# Fitting a nanobody to a charged face of a Bacteroides helicase

This site on the Bacteroides replicative DNA helicase poses a problem of mixed chemistry. Glutamates cluster on one side, arginines and a lysine on the other, and hydrophobic side chains and exposed backbone lie among them. A binder must cover the oily patches while finding partners for the polar groups it removes from water.

Target sequence: MSEIINPQDAELEEIILGSCLIESKAITLIADILRPEAFYNEKNLEIYATLQSMYRNGQKIDIITVKEELARRGKLEFIGGPYTLAHISGV

Starting nanobody: EVQLVESGGGVVQPGGSLRLSCVASRIDFSSALMAWYRQTPGNQRDWLATILSRGRAVYADSVKGRFTVSRDNAKNTVYLQMNSLRPEDTALYYCRDEDYDYWGQGTLVTVSS

Folding the sequences together gives this model.
């Protein structure tokens, strides 16, 4: 399997996460091949780990549900609050 | 049935150290993302640290530099080394499987003189 793009590419990390927040199908394409370890930025790592868990548990994924799940896990402030998700999703 | 069993809690003086353990059964531990949380009465559980399957760890700002999470996949065990303990670290400490929302029953840590 090809190596994932350079983990220090913060823009790529945000593109990946933003795609998952906007397009629910995106997580289905990558969940089995992209591991949380591929993320260099710790905040992006925790967002992706949350997305992957939500996918595995059959939870609906959108900006609102991801924000709520991060809050339930006590991680919303750690990742920079709702503004981080809005920025990543391009709104 | 999935079980996560925490142990190692106790009474310790301020400035002291304590090592918690969490033994997992009936999960795919070597692939699991594991975490530590703590809870004080009347409050929600606070996230402390996450440890990835290969050992990379992420810490909440409140414990960074004082707590270290580690894992031993051969023993299906995750550890929390707590140093420089303060009275505000008094809480019930839980481990959790971050992938599937499994929780232990907790182990009590009391920091008091």

All structures and binding outcomes here were computed, not measured. Residues are numbered sequentially along each chain, not by an antibody scheme.

In the starting model, the nanobody's CDR2 loop lay against target E37, E42, L45 and E46, while its acidic CDR3 formed salt bridges with target R56, R72 and K75. Each variant was made from the best design so far and compared with it, and its swaps were carried forward only where stated.

## 1. R96Q/E98W

Predicted affinity fell with R96Q/E98W in CDR3. Binder R96 had sat near the like charges of target R72 and R73, and glutamine made no lasting contact. At position 98, tryptophan lay against target A49, T50, R73 and K75, but gave up glutamate's salt bridge to K75 and a backbone hydrogen bond to target S53. Those losses may have outweighed the new packing, although the two swaps were not separated.

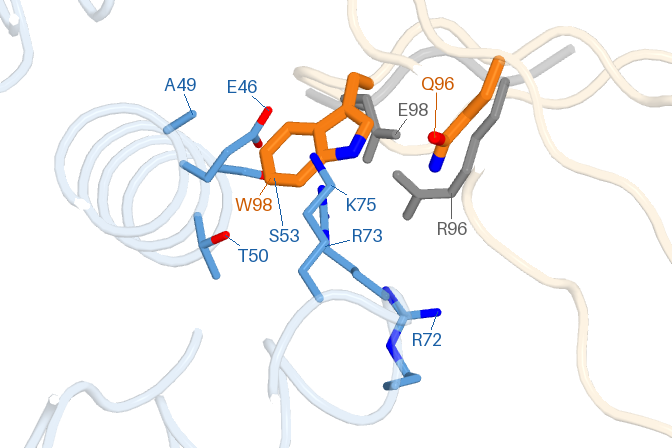
R96Q/E98W is shown with old side chains in gray, new ones in orange, and target residues including R72, R73 and K75 in blue. Each close-up shows one of several predicted models, with close polar atoms joined by dashes; the text counts only contacts that most of the models share.

## 2. R56L

R56L was predicted to diminish binding severely. In CDR2, binder R56 had hydrogen-bonded to the backbone of target E37, F39 and Y40 while resting on L45. With leucine, no reliable binding pose emerged. Arginine can donate hydrogen bonds to several backbone carbonyls at once, so a purely hydrocarbon side chain probably removed an anchor.

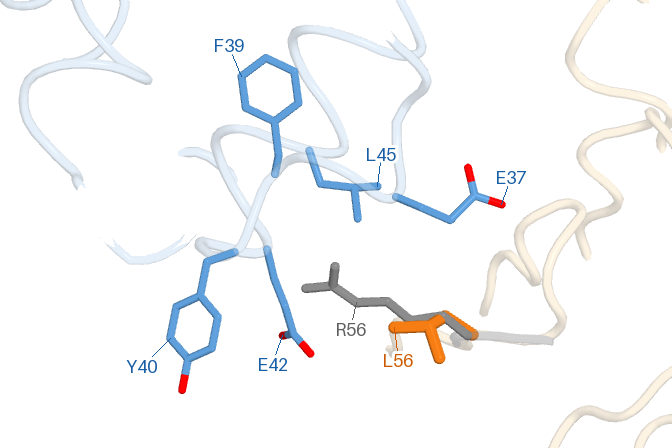
R56L is overlaid on the earlier design's pose beside target E37, F39, Y40 and L45.

## 3. R96E/E98W

The pair R96E/E98W underperformed badly in silico. Glutamate at 96 might have paired with the nearby target arginines, but found no stable partner. Binder W98 again traded the salt bridge to target K75 for packing, and binder D99 lost its backbone hydrogen bond to target S53. Only position 96 differed from variant 1, suggesting that glutamate suited it less than glutamine in this background.

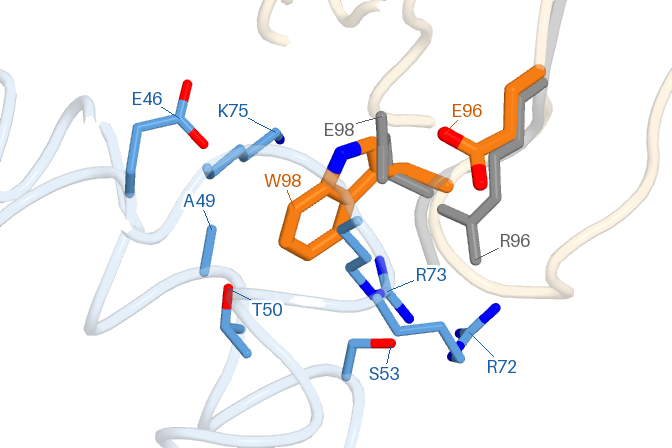
R96E/E98W appears with target S53, R72, R73 and K75.

## 4. L52H

Predicted affinity rose with L52H, which became the best design so far. This CDR2 leucine had touched target P36, E37 and L45. Histidine stayed against E37 and L45 and added a hydrogen bond to target E46. A ring that both packs and hydrogen-bonds plausibly suited this boundary between oily and acidic surface.

Its neighbours adjusted too. Binder R54 gained a backbone hydrogen bond to target E37, while binder T50 lost its bond to E46, and binder S53 and R56 each lost one to E37.

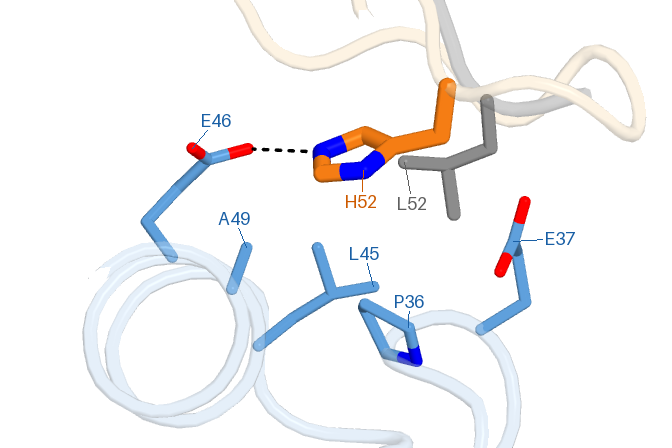
L52H is shown among target P36, E37, L45 and E46.

## 5. V58R/E98D

With V58R/E98D, predicted affinity decreased sharply, and the nanobody could not be placed with confidence. In CDR2, V58 had nestled against target E42, E46 and F78, while binder E98 had reached target K75. Arginine may have been too large despite the nearby acids, or aspartate too short for the salt bridge. Either swap, or both, could have been responsible.

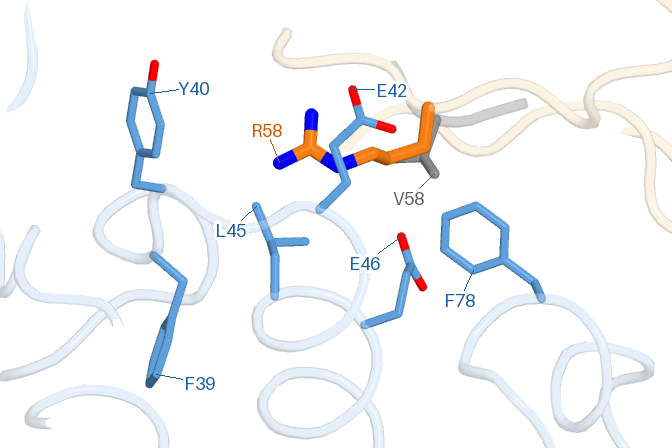
The V58R swap is drawn with target E42, L45, E46 and F78.

## 6. R54Y

R54Y in CDR2 underperformed in silico. Although binder R54 sat near the positive charge of target R35, it touched both R35 and E37 and bonded to E37 through its own backbone. Tyrosine kept only the packing against E37. Relieving the repulsion apparently did not repay the lost contacts.

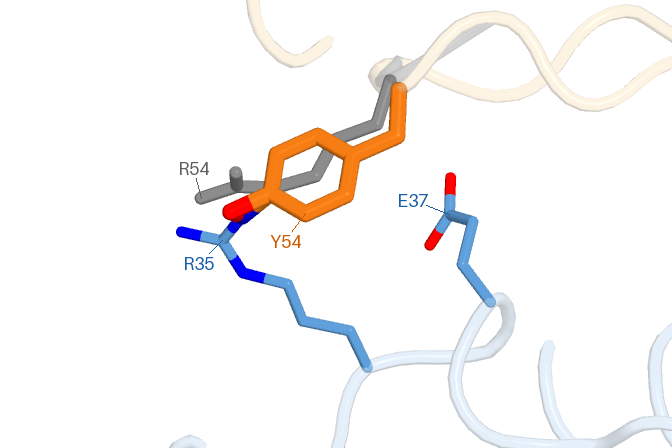
R54Y appears beside target R35 and E37.

## 7. H52T/V58F

Predicted affinity fell steeply with H52T/V58F. Threonine kept contact with target E37 but lost L45 and the bond to E46, while phenylalanine met target E42, L45 and E46 but not F78. The pose shifted, and despite some new contacts, binder Y37 and T50 lost their hydrogen bonds to target R73 and K75, respectively. Changes within CDR2 thus seemed to disturb the other side of the interface.

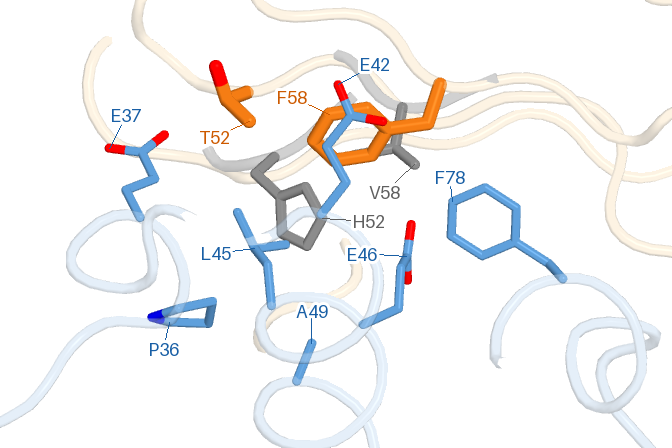
H52T/V58F is shown with target E37, E42, L45, E46 and F78.

## 8. H52K

H52K brought a large decrease in predicted affinity and left no trustworthy pose. A positive charge might look attractive between target E37 and E46, but flexible lysine cannot reproduce histidine's flat shape or hydrogen-bond geometry. Fit probably mattered more here than charge.

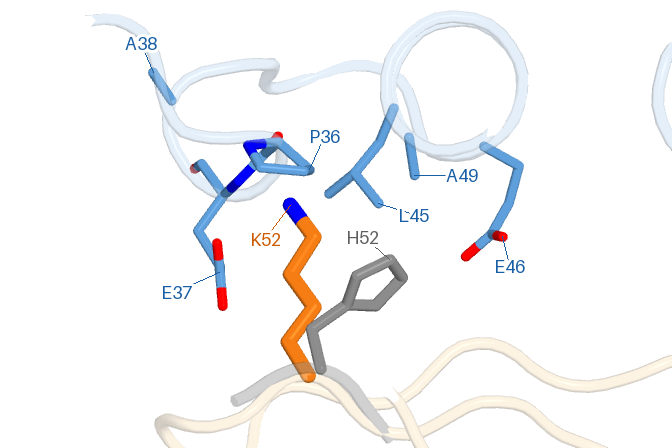
H52K is superimposed on the earlier design's pose near target E37, L45 and E46.

## 9. V58F

On its own, V58F was predicted to diminish binding greatly. Phenylalanine retained valine's target partners and added L45, but the salt bridge between binder framework K64 and target E42 disappeared. The ring may have been too bulky to fit without disturbing its surroundings. This swap could therefore cause a large loss without H52T, though that did not show H52T to be harmless.

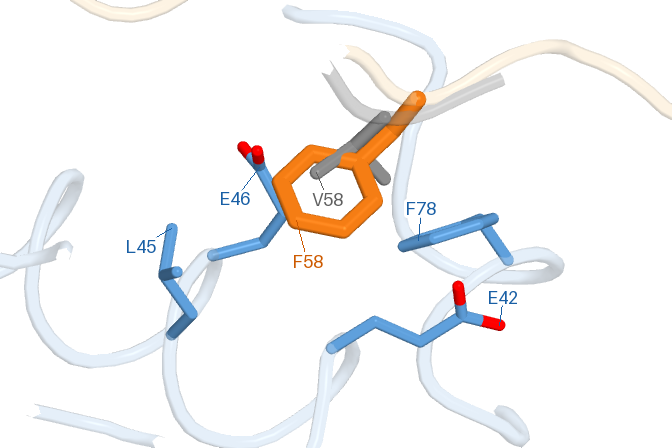
V58F is drawn among target E42, L45, E46 and F78.

## 10. Y59F

Y59F left predicted affinity essentially unchanged. Both rings at this CDR2 position only grazed target F78, so the tyrosine hydroxyl probably contributed little to the interface.

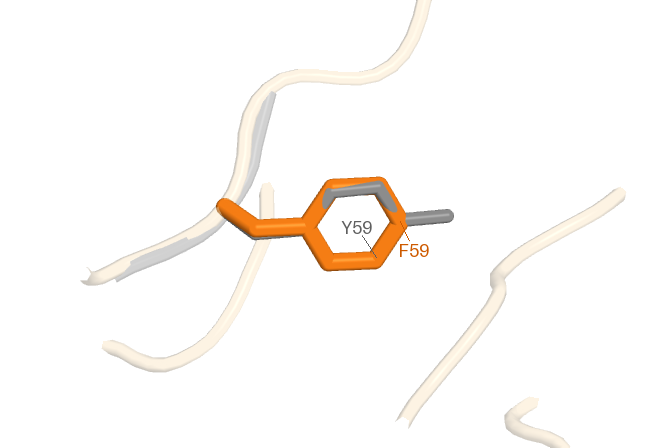
Y59F is shown with no target residue near enough to draw.

## 11. D99E

Predicted affinity held steady with D99E in CDR3. The longer acid kept the backbone hydrogen bond to target N57, touched target S53 and formed a salt bridge with target R56. These additions brought no clear benefit, perhaps because ordering a flexible side chain and displacing water offset the attraction.

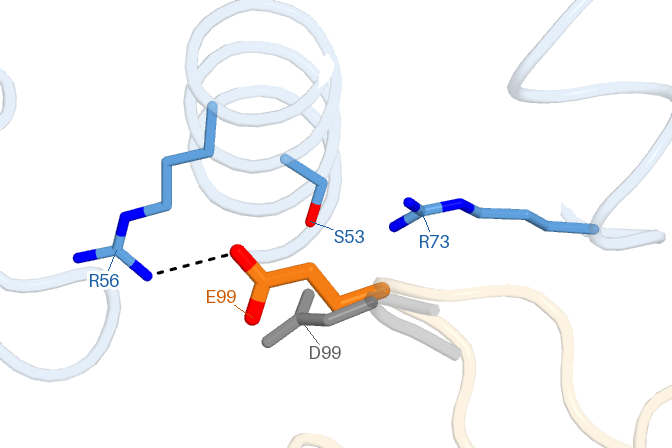
D99E appears with target S53, R56 and R73.

## 12. L33A/R96I

L33A/R96I outperformed the best design so far in silico, and both swaps were carried forward alongside L52H. In CDR1, L33 had only brushed target R73, while binder R96 had faced the like charge of target R72. Neither replacement made a persistent contact, but binder D99 regained its backbone hydrogen bond to target S53.

Reduced repulsion or a better-seated CDR3 may have helped. However, neither swap was tested alone, and removing R96 had not been enough in the variants carrying E98W.

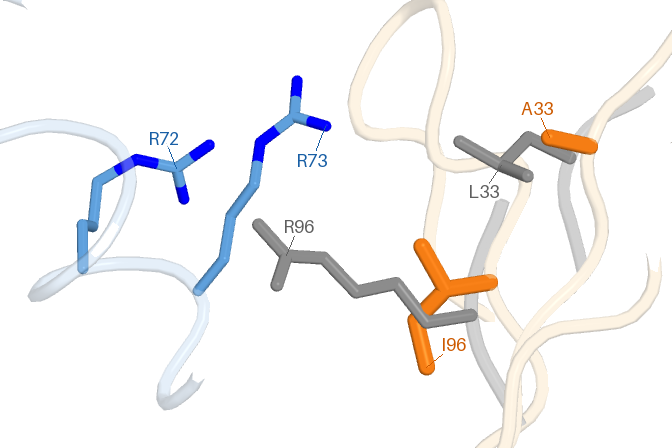
L33A/R96I is shown with target R72 and R73.

## 13. S53N/R54Y

Predicted affinity decreased with S53N/R54Y. Both CDR2 positions lost their backbone hydrogen bonds to target E37, leaving tyrosine leaning on E37 and asparagine without a regular partner. Binder D99 also lost its bond to target S53. The result resembled that of R54Y alone, so asparagine's share remained uncertain.

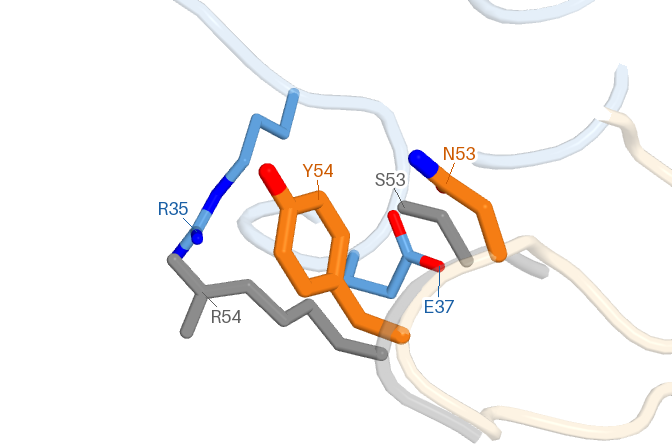
S53N/R54Y is drawn beside target R35 and E37.

## 14. V58I

V58I made little difference to predicted affinity. Isoleucine preserved the contacts with target E42, E46 and F78 and also reached L45. It branches like valine and is only one carbon larger, which may explain why it was tolerated where phenylalanine was not.

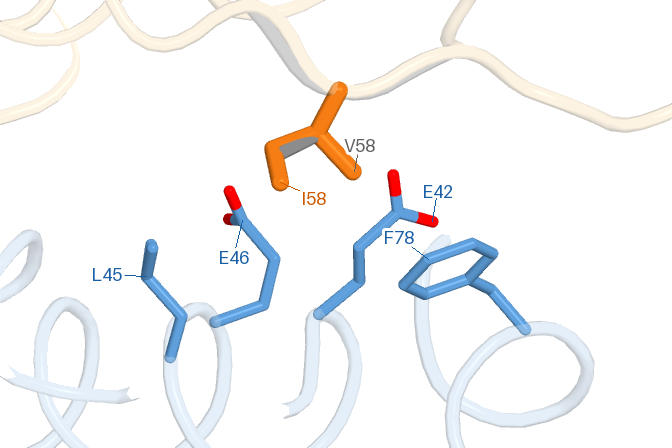
V58I appears among target E42, L45, E46 and F78.

## 15. G55D

In silico, G55D performed about as well as the best design so far. Binder positions 54 and 55 lost their backbone hydrogen bonds to target E37, and H52 and R54 lost some packing. Meanwhile, binder S53 and R56 gained hydrogen bonds to E37. CDR2 seemed to exchange one set of contacts for another of similar value.

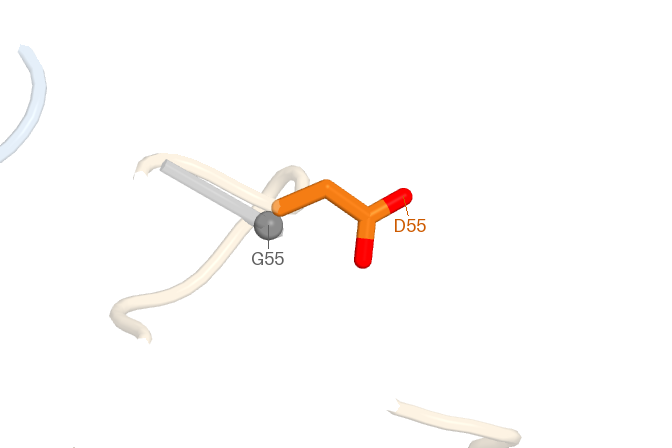
G55D is shown without target residues, none being close enough to draw.

## 16. E98R

Predicted affinity fell drastically with E98R, and no dependable pose was found. Binder E98 had been near the like charge of target E46, but also formed a salt bridge with target K75 and a backbone hydrogen bond to R73. Reversing its charge probably replaced attraction with repulsion from those basic residues.

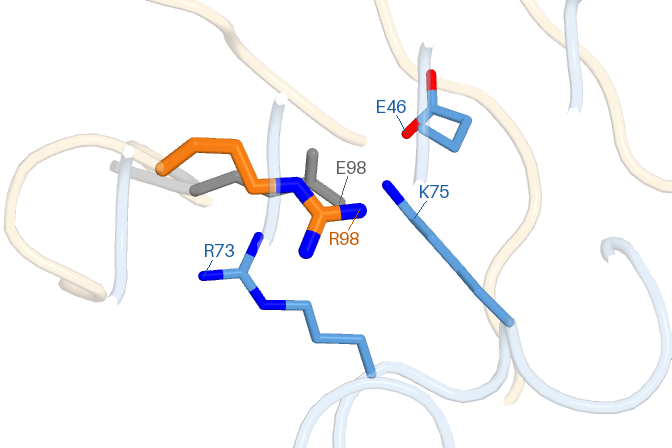
E98R is overlaid on the earlier design's pose with target E46, R73 and K75.

## What this target wants from a binder

The best design overall was variant 12, which carried L33A/L52H/R96I. It outperformed the starting nanobody in silico and had a confidently modelled interface.

Final sequence: EVQLVESGGGVVQPGGSLRLSCVASRIDFSSAAMAWYRQTPGNQRDWLATIHSRGRAVYADSVKGRFTVSRDNAKNTVYLQMNSLRPEDTALYYCIDEDYDYWGQGTLVTVSS

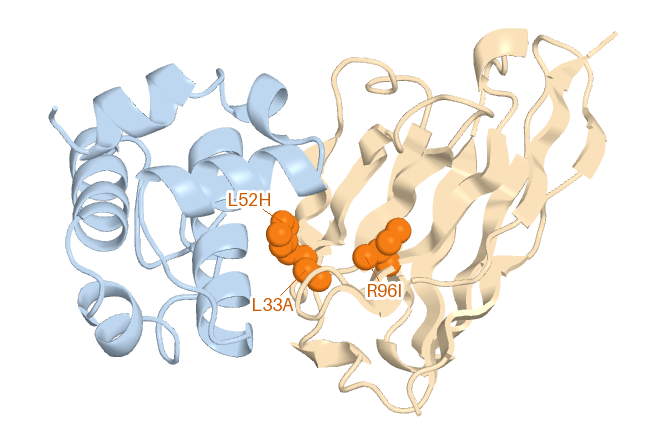
The final complex is shown with the target in pale blue, the binder in pale orange, and side chains that differ from the start as orange spheres.

On the target's acidic side, the predictions favored a closely fitted CDR2. That meant histidine at 52 to contact target L45 and bond to E46, arginine at 56 to hold the target backbone at F39 and Y40, and arginine at 54 in a turn whose backbone bonded to target E37. Position 58 suited a compact, branched side chain, either valine or isoleucine.

On the basic side, they favored glutamate at binder 98, paired with target K75. Binder D101 bridged to target R72, supported by binder Y37 and T50 as hydrogen-bonding partners and W47 against target K75 and F78. Alanine at binder 33 and isoleucine at 96 were favored as a pair, while positions 55, 59 and 99 tolerated the swaps tried.

The predictions disfavored lysine at binder 52, tyrosine at 54, leucine at 56, bulky side chains at 58, and every variant that replaced E98. Overall, they rewarded preserving shape and polar anchors more than simply adding contacts or placing an opposite charge nearby.